The target is an acylphosphatase from Pseudomonadota.

Target sequence: MTEANDNRARRWRVSGRVQGVFFRASTQKQARPLGLTGHARNLPDGSVEVLAVGSPEALDRLGTWLQEGPRQARVDDLQVEDVPIPQPPPERFTTG

Starting minibinder: SPNFDRAEIEREIKVGQMLAALRKLNNRIQTALEKKVLKKKKVKKAKKLQSEISKTLEVVEKNKKNDKVLNAAFKKMFGLVREVKALLQ

Co-folded model of the target and the binder:
Amino acid sequence: MTEANDNRARRWRVSGRVQGVFFRASTQKQARPLGLTGHARNLPDGSVEVLAVGSPEALDRLGTWLQEGPRQARVDDLQVEDVPIPQPPPERFTTG
Amino acid sequence: SPNFDRAEIEREIKVGQMLAALRKLNNRIQTALEKKVLKKKKVKKAKKLQSEISKTLEVVEKNKKNDKVLNAAFKKMFGLVREVKALLQ
């Protein structure tokens, strides 16, 4: 049933010119209205990691947006992984 | 095997996200055309981009389990995203 725990977790790795273009903040602004928790983090190799927890529908919508990203970004690749929900589950969507 | 099933699920997610993104790009171009905010030279490019996006959508929809075709379409999609962003600047 859909009453209780329908949440899933996904991790994306976003490659291209994606740091220094407000990617993390823009991802947060997309994720919050969708009810998603998790994070957007810059990685040392220049990519952005996005981890999100929520409904499959919300995750699909975020993933679609991530293919383009914010106006100033150039996304060259997007890898997606279905992952276990982190323990403890994130309570907010954060940057960093 | 569990690894095979997981890879197929992740492919299906990637395909779904790609299809949705391509449709969104077409809608953005169509909106710009309807609002008449593009100069005459850009209108021709906008219509050409819509044709290329539609062709890419058809290729993906007909090849949802063909990794070689999907990888090529994925690369083309990011190029199309860049061209649409430049068009709508």

All structures and binding changes described here are computed predictions, and none has been checked by experiment.

Would I13V count as an affinity-maturing substitution? No, it erodes predicted affinity. Ile13, in the binder's first helix, rests against the target's Arg10 and Val80. Valine is one carbon smaller and may fill that space less well, though the variant cannot be placed reliably on the target. Ile13 stays.

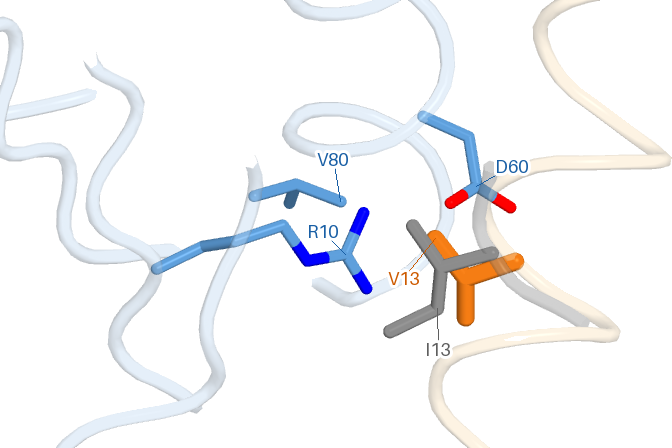
I13V beside target Arg10, Asp60 and Val80, with the old side chain in gray, the new one in orange and target residues in blue. The close-ups each come from a single predicted structure, whose polar contacts are dashed; only those that persist from model to model count as bonds in the text.

Does Q17M+V81I weaken the interaction? No, the modelled interaction tightens greatly. In the binder's first helix, Gln17 hydrogen-bonds to target Trp12 and touches Gly63. Met17 gives up that bond, lies against Gly63, Leu78 and Val80, and makes a backbone hydrogen bond with Gln67. In the third helix, Ile81 keeps valine's contact with target Glu68 and adds Gln67, while binder Ala21 loses its packing there.

Burying more nonpolar surface plausibly helps, but neither substitution can be credited alone. This variant becomes the parent sequence, on which further substitutions are made.

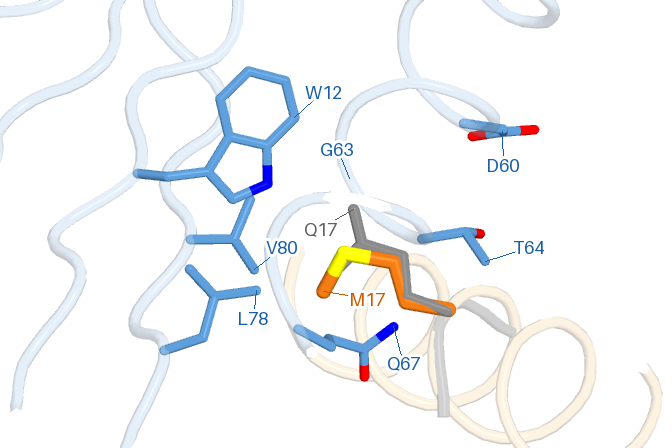
Q17M among target Trp12, Asp60, Gly63, Thr64, Gln67, Leu78 and Val80.

Consider K85Q. Does it raise, lower or preserve binding? It lowers predicted binding sharply. Lys85, late in the binder's third helix, leans on target Glu68 and hydrogen-bonds to the backbone of Glu68, Pro70 and Ala73. Backbone carbonyls suit lysine's positive tip, which the shorter, neutral glutamine probably cannot imitate, although the variant's bound arrangement is uncertain. Lys85 is kept.

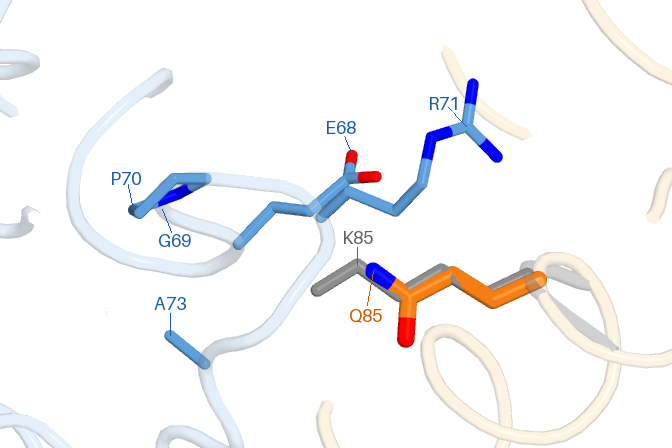
K85Q laid onto the parent's pose, near target Glu68, Gly69, Pro70, Arg71 and Ala73.

Does F74V compromise binding? Yes, binding is expected to suffer. Phe74, in the binder's third helix, sets its ring against Leu78 on a target strand. Valine only grazes target Asp77, so the likely cost is lost hydrophobic contact. The parent sequence stands.

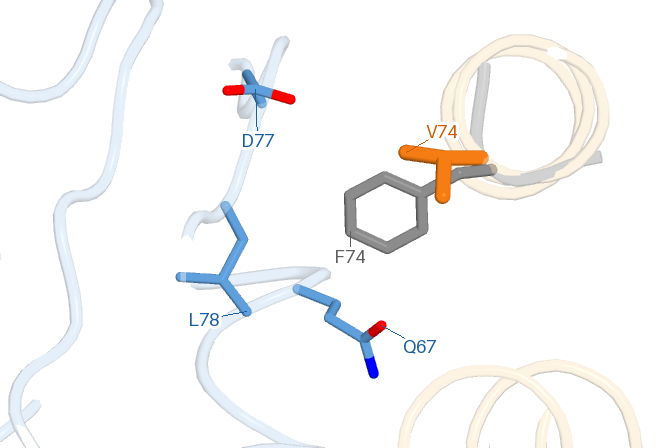
F74V with target Gln67, Asp77 and Leu78.

Would M77K be an affinity-maturing change? Yes, computed affinity improves. Met77 in the binder's third helix lies against target Gln67, and lysine keeps that contact while adding a hydrogen bond to it. A long chain with a polar tip seems well matched to this amide.

Elsewhere, binder Lys85 trades its backbone bond with target Glu68 for one with Arg71, and binder Arg82 no longer holds its charge close to that of target Arg74. M77K joins the parent sequence.

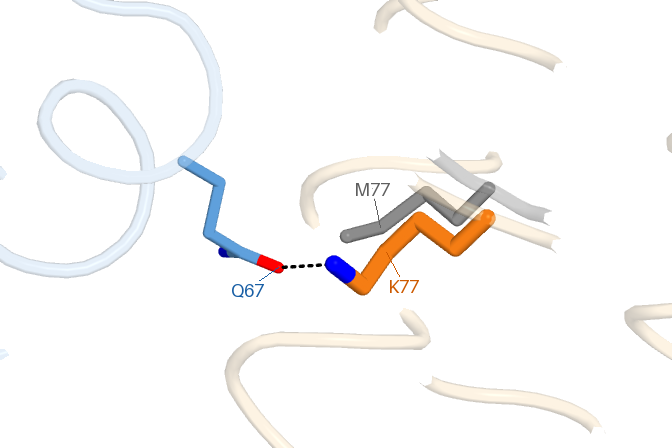
M77K next to target Gln67.

Does F74R weaken the interaction? Yes, the prediction is a much weaker one. Binder Arg74 forms a salt bridge with target Asp77 in place of phenylalanine's packing against Leu78. The binder also gains contacts from Lys14 to target Val80 and from Lys85 to the Glu68 backbone. Apparently these cannot repay the lost nonpolar contact, and the variant is dropped.

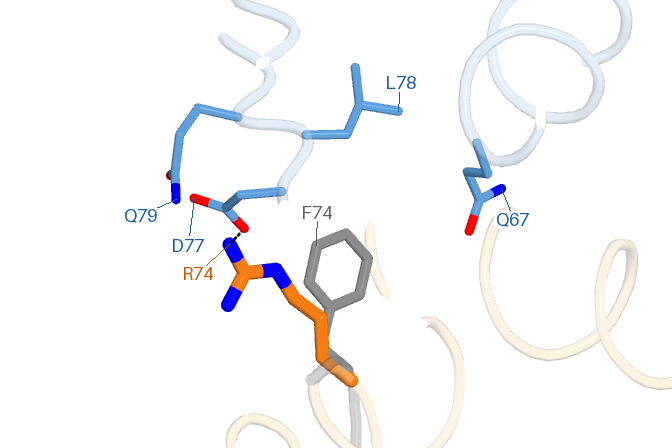
F74R with target Gln67, Asp77, Leu78 and Gln79.

Does E10R raise, lower or preserve binding? It roughly preserves predicted binding. Glu10, in the binder's first helix, touches target Glu81 and hydrogen-bonds to the backbone of Asp82. Arginine settles against target Val80 instead. A positive charge might look attractive beside these acidic residues, but no salt bridge appears, and the parent sequence keeps Glu10.

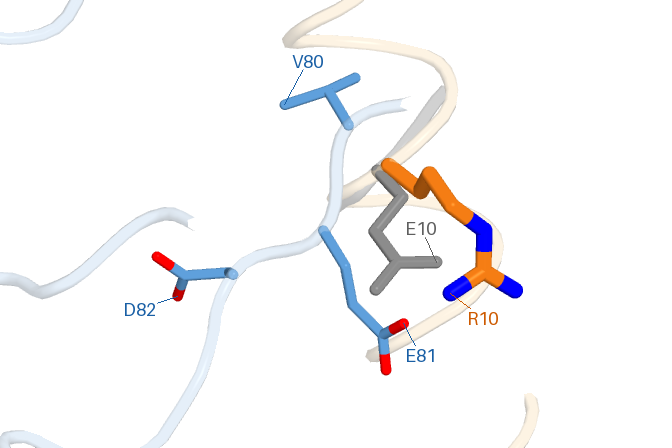
E10R alongside target Val80, Glu81 and Asp82.

Is binding compromised by F74L? Yes, severely, according to the prediction. Leucine is hydrophobic too, yet it loses the contact with target Leu78 and merely brushes Asp77. Binder Arg82 also comes close to the like-charged target Arg74 again. The result suggests that phenylalanine's reach and flat shape matter, beyond its greasiness. Phe74 stays.

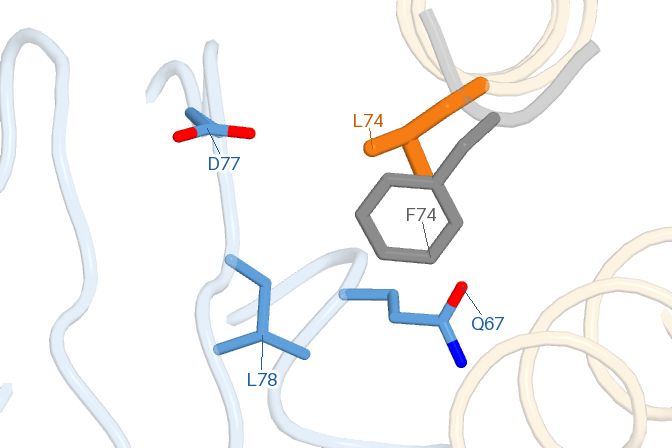
F74L near target Gln67, Asp77 and Leu78.

Would E10R+F74Y mature affinity? No, modelled affinity falls. Binder Arg10 again swaps target Glu81 and Asp82 for Val80, and binder Ile9 loses touch with Asp82. Tyr74 hydrogen-bonds to the backbone of target Leu78 instead of packing against that residue. Since E10R alone is about neutral, tyrosine is the likelier cause, perhaps because its hydroxyl shifts the ring. Neither substitution is kept.

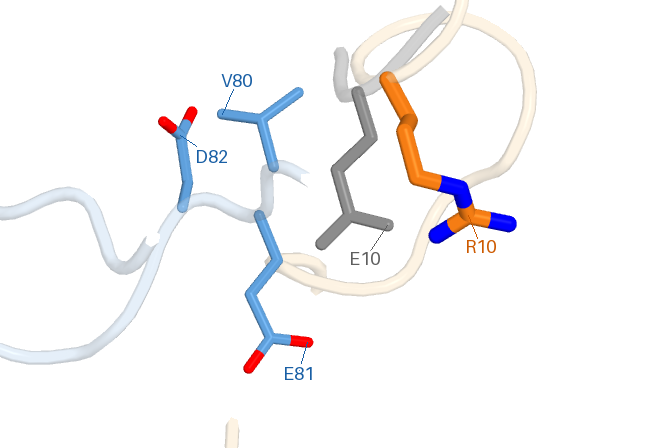
E10R from E10R+F74Y, with target Val80, Glu81 and Asp82.

Does E10R+F74I loosen the binder's hold on the target? Yes, the computed interaction weakens greatly. Binder Arg10 moves to target Val80 as before, while Ile74 leaves Leu78 and finds no lasting partner. Binder Arg6 and Ile9 both release target Asp82, Lys14 picks up Val80, and Lys85 shifts a backbone bond from Arg71 to Glu68. Given the tolerance for E10R alone, losing the phenyl ring probably does most of the harm. The parent sequence is unchanged.

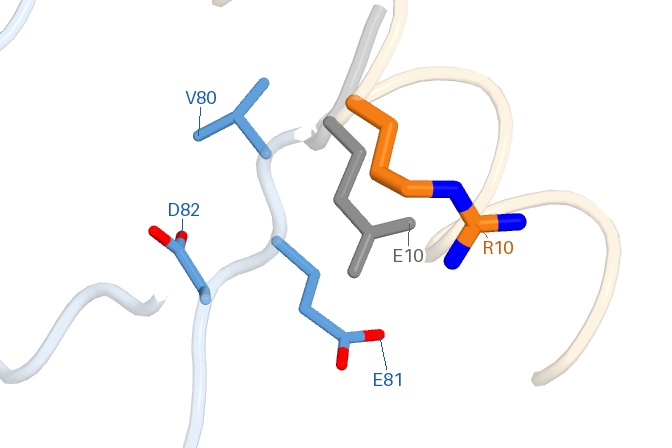
E10R from E10R+F74I, with target Val80, Glu81 and Asp82.

Consider A21W+K85R. Does binding rise, fall or hold? It is predicted to fall steeply. Ala21 in the binder's first helix hardly reaches target Thr64 and Gln67, whereas tryptophan presses on both and on Glu68. Binder Arg85 retains lysine's contact with Glu68 and its bonds to the Arg71 and Ala73 backbone. It adds a salt bridge and a backbone bond with Glu68, plus packing against Arg71.

These richer contacts do not explain the loss, and the blame cannot be assigned to either substitution. Both are discarded.

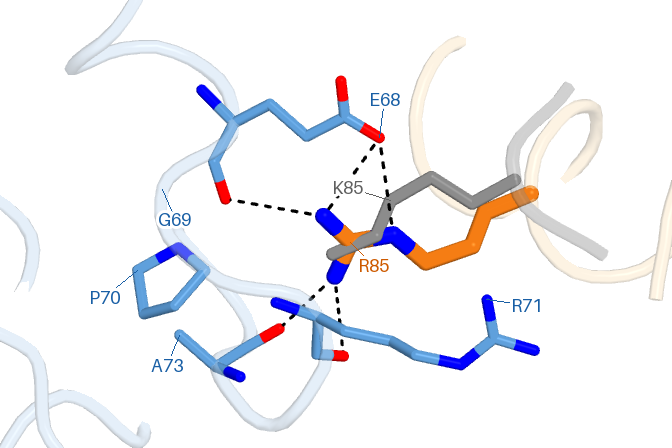
K85R beside target Glu68, Gly69, Pro70, Arg71 and Ala73.

Does A21I compromise binding? It doesn't; it strengthens predicted binding. Isoleucine sits against target Thr64 and Gln67, which alanine only skims, so it probably fills a gap between the binder and target helices. Binder Lys14 also gains contact with target Val80, while Lys85 loses its bond to the Arg71 backbone. A21I enters the parent sequence.

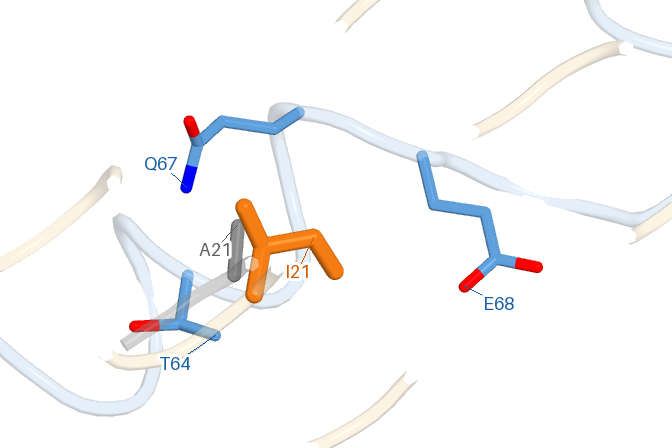
A21I facing target Thr64, Gln67 and Glu68.

Would E10H+F78R be considered affinity-maturing? No, it erodes computed affinity badly. In the parent, binder Glu10 contacts target Glu81 and Asp82, and Phe78 in the third helix spreads across target Gln67, Val75, Asp76 and Asp77. The variant yields no trustworthy bound structure, so its contacts are unknown. Removing that broadly packed ring is a plausible cause, but E10H may contribute. Neither is carried forward.

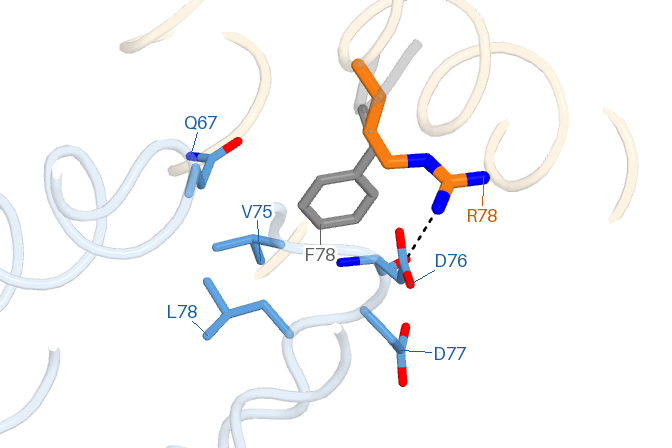
F78R among target Gln67, Val75, Asp76, Asp77 and Leu78.

Does R82L weaken the interaction? No, the modelled interaction is essentially unaffected. Arg82, in the binder's third helix, lies along target Arg74, hydrogen-bonds to the Val75 backbone and forms a salt bridge with Asp76. Leucine keeps only the Arg74 contact. Those polar bonds may be worth little overall, as often happens where water competes for them. With no clear gain, Arg82 remains.

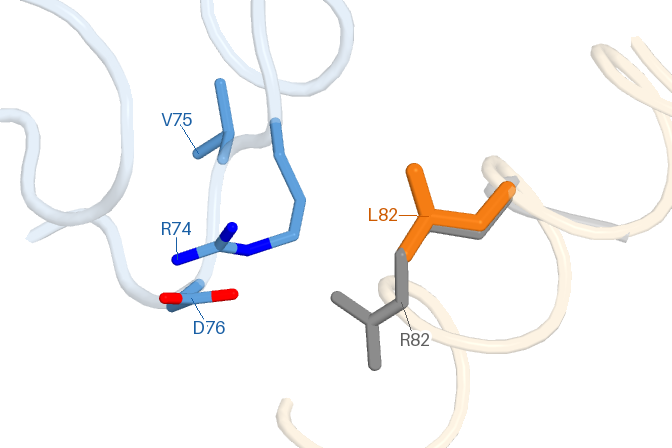
R82L with target Arg74, Val75 and Asp76.

Take F78I. Does it raise, lower or preserve binding? It lowers expected binding. Isoleucine loses the ring's contact with target Gln67 and only skims Val75, Asp76 and Asp77. Binder Lys77 stops packing against Gln67 and Lys85 loses its bond to the Pro70 backbone, although binder Lys24 gains a salt bridge with Glu68. A smaller, branched side chain seems unable to cover this patch, and Phe78 is retained.

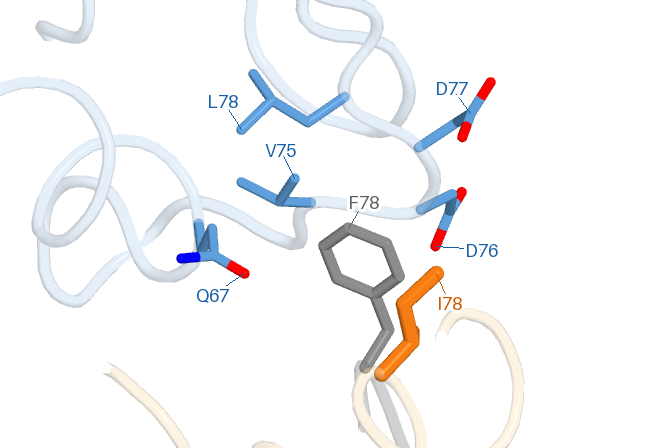
F78I among target Gln67, Val75, Asp76, Asp77 and Leu78.

Does K85V compromise binding? Yes, predicted binding drops by a wide margin. In this parent, binder Lys85 touches target Glu68 and bonds to the backbone of Pro70 and Ala73. Where the variant would sit is unclear, but valine's short side chain cannot donate hydrogen bonds. Like glutamine, it lacks lysine's reach and charge, which may explain both losses. Lys85 stays.

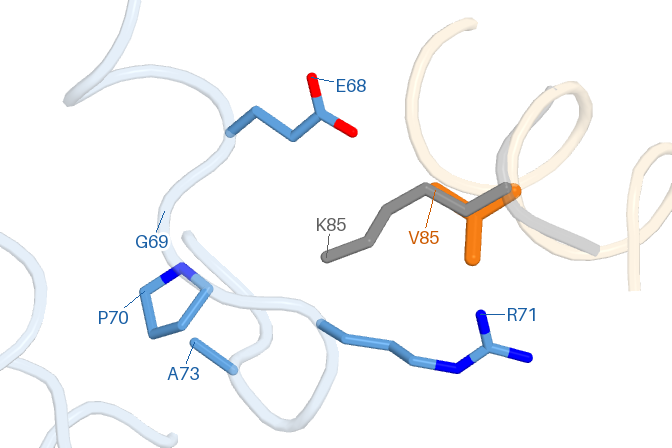
K85V laid onto the parent's pose, near target Glu68, Gly69, Pro70, Arg71 and Ala73.

Would I21H mature affinity? No, computed affinity is far lower. Histidine keeps isoleucine's contact with target Gln67 but leaves Thr64 for Glu68, which it touches and hydrogen-bonds. Binder Lys77 and Ile81 lose their packing against Gln67, and Lys14 loses Val80. The polar ring seems to unsettle the surrounding fit more than its new bond can offset, and Ile21 is kept.

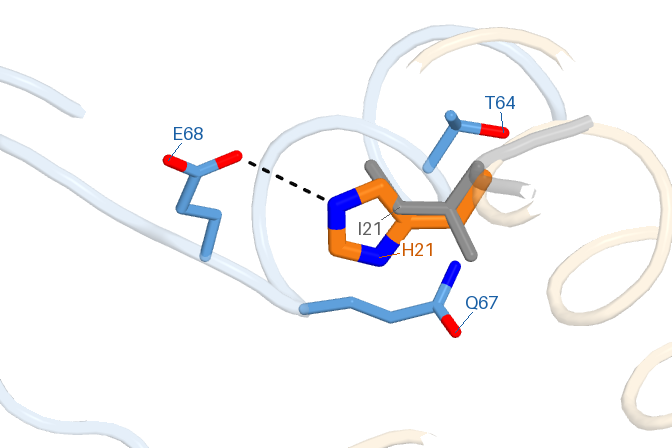
I21H facing target Thr64, Gln67 and Glu68.

The best design overall carries Q17M+A21I+M77K+V81I and is predicted to bind far better than the starting minibinder.

Final sequence: SPNFDRAEIEREIKVGMMLAILRKLNNRIQTALEKKVLKKKKVKKAKKLQSEISKTLEVVEKNKKNDKVLNAAFKKKFGLIREVKALLQ

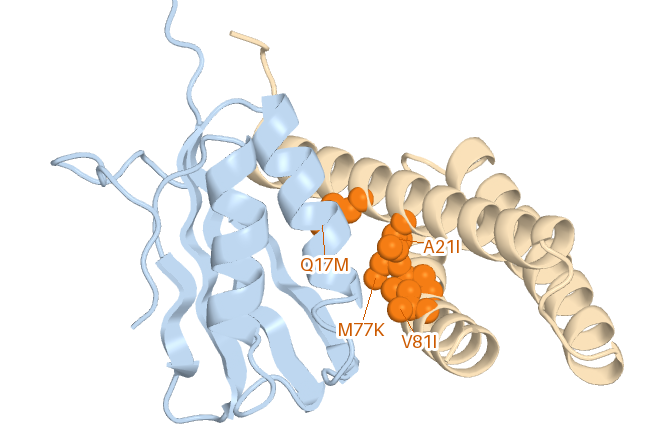
The final complex, with the target in pale blue, the binder in pale orange and side chains that differ from the start as orange spheres.

Against this target, the predictions favor close packing from the binder's first and third helices. In the first, that means isoleucine at 13 against target Arg10 and Val80, and isoleucine at 21 against Thr64 and Gln67. Nonpolar Met17 and Ile81 are favored as a pair, the former reaching target Leu78 and Val80, the latter Gln67 and Glu68.

In the third helix, they favor phenylalanine at 74 against target Leu78 and at 78 across Gln67 and Val75 to Asp77. Lysine suits position 77, where it bonds to target Gln67, and position 85, where it reaches the loop backbone at Pro70 and Ala73. Binder positions 10 and 82 look more forgiving, accepting arginine and leucine respectively.

The predictions argue against replacing either phenylalanine, shortening Ile13 or Lys85, or putting histidine at 21. They also warn against giving up packing to gain a polar bond: those trades fare poorly at 21 and 74, whereas Lys77 adds its hydrogen bond with the packing intact.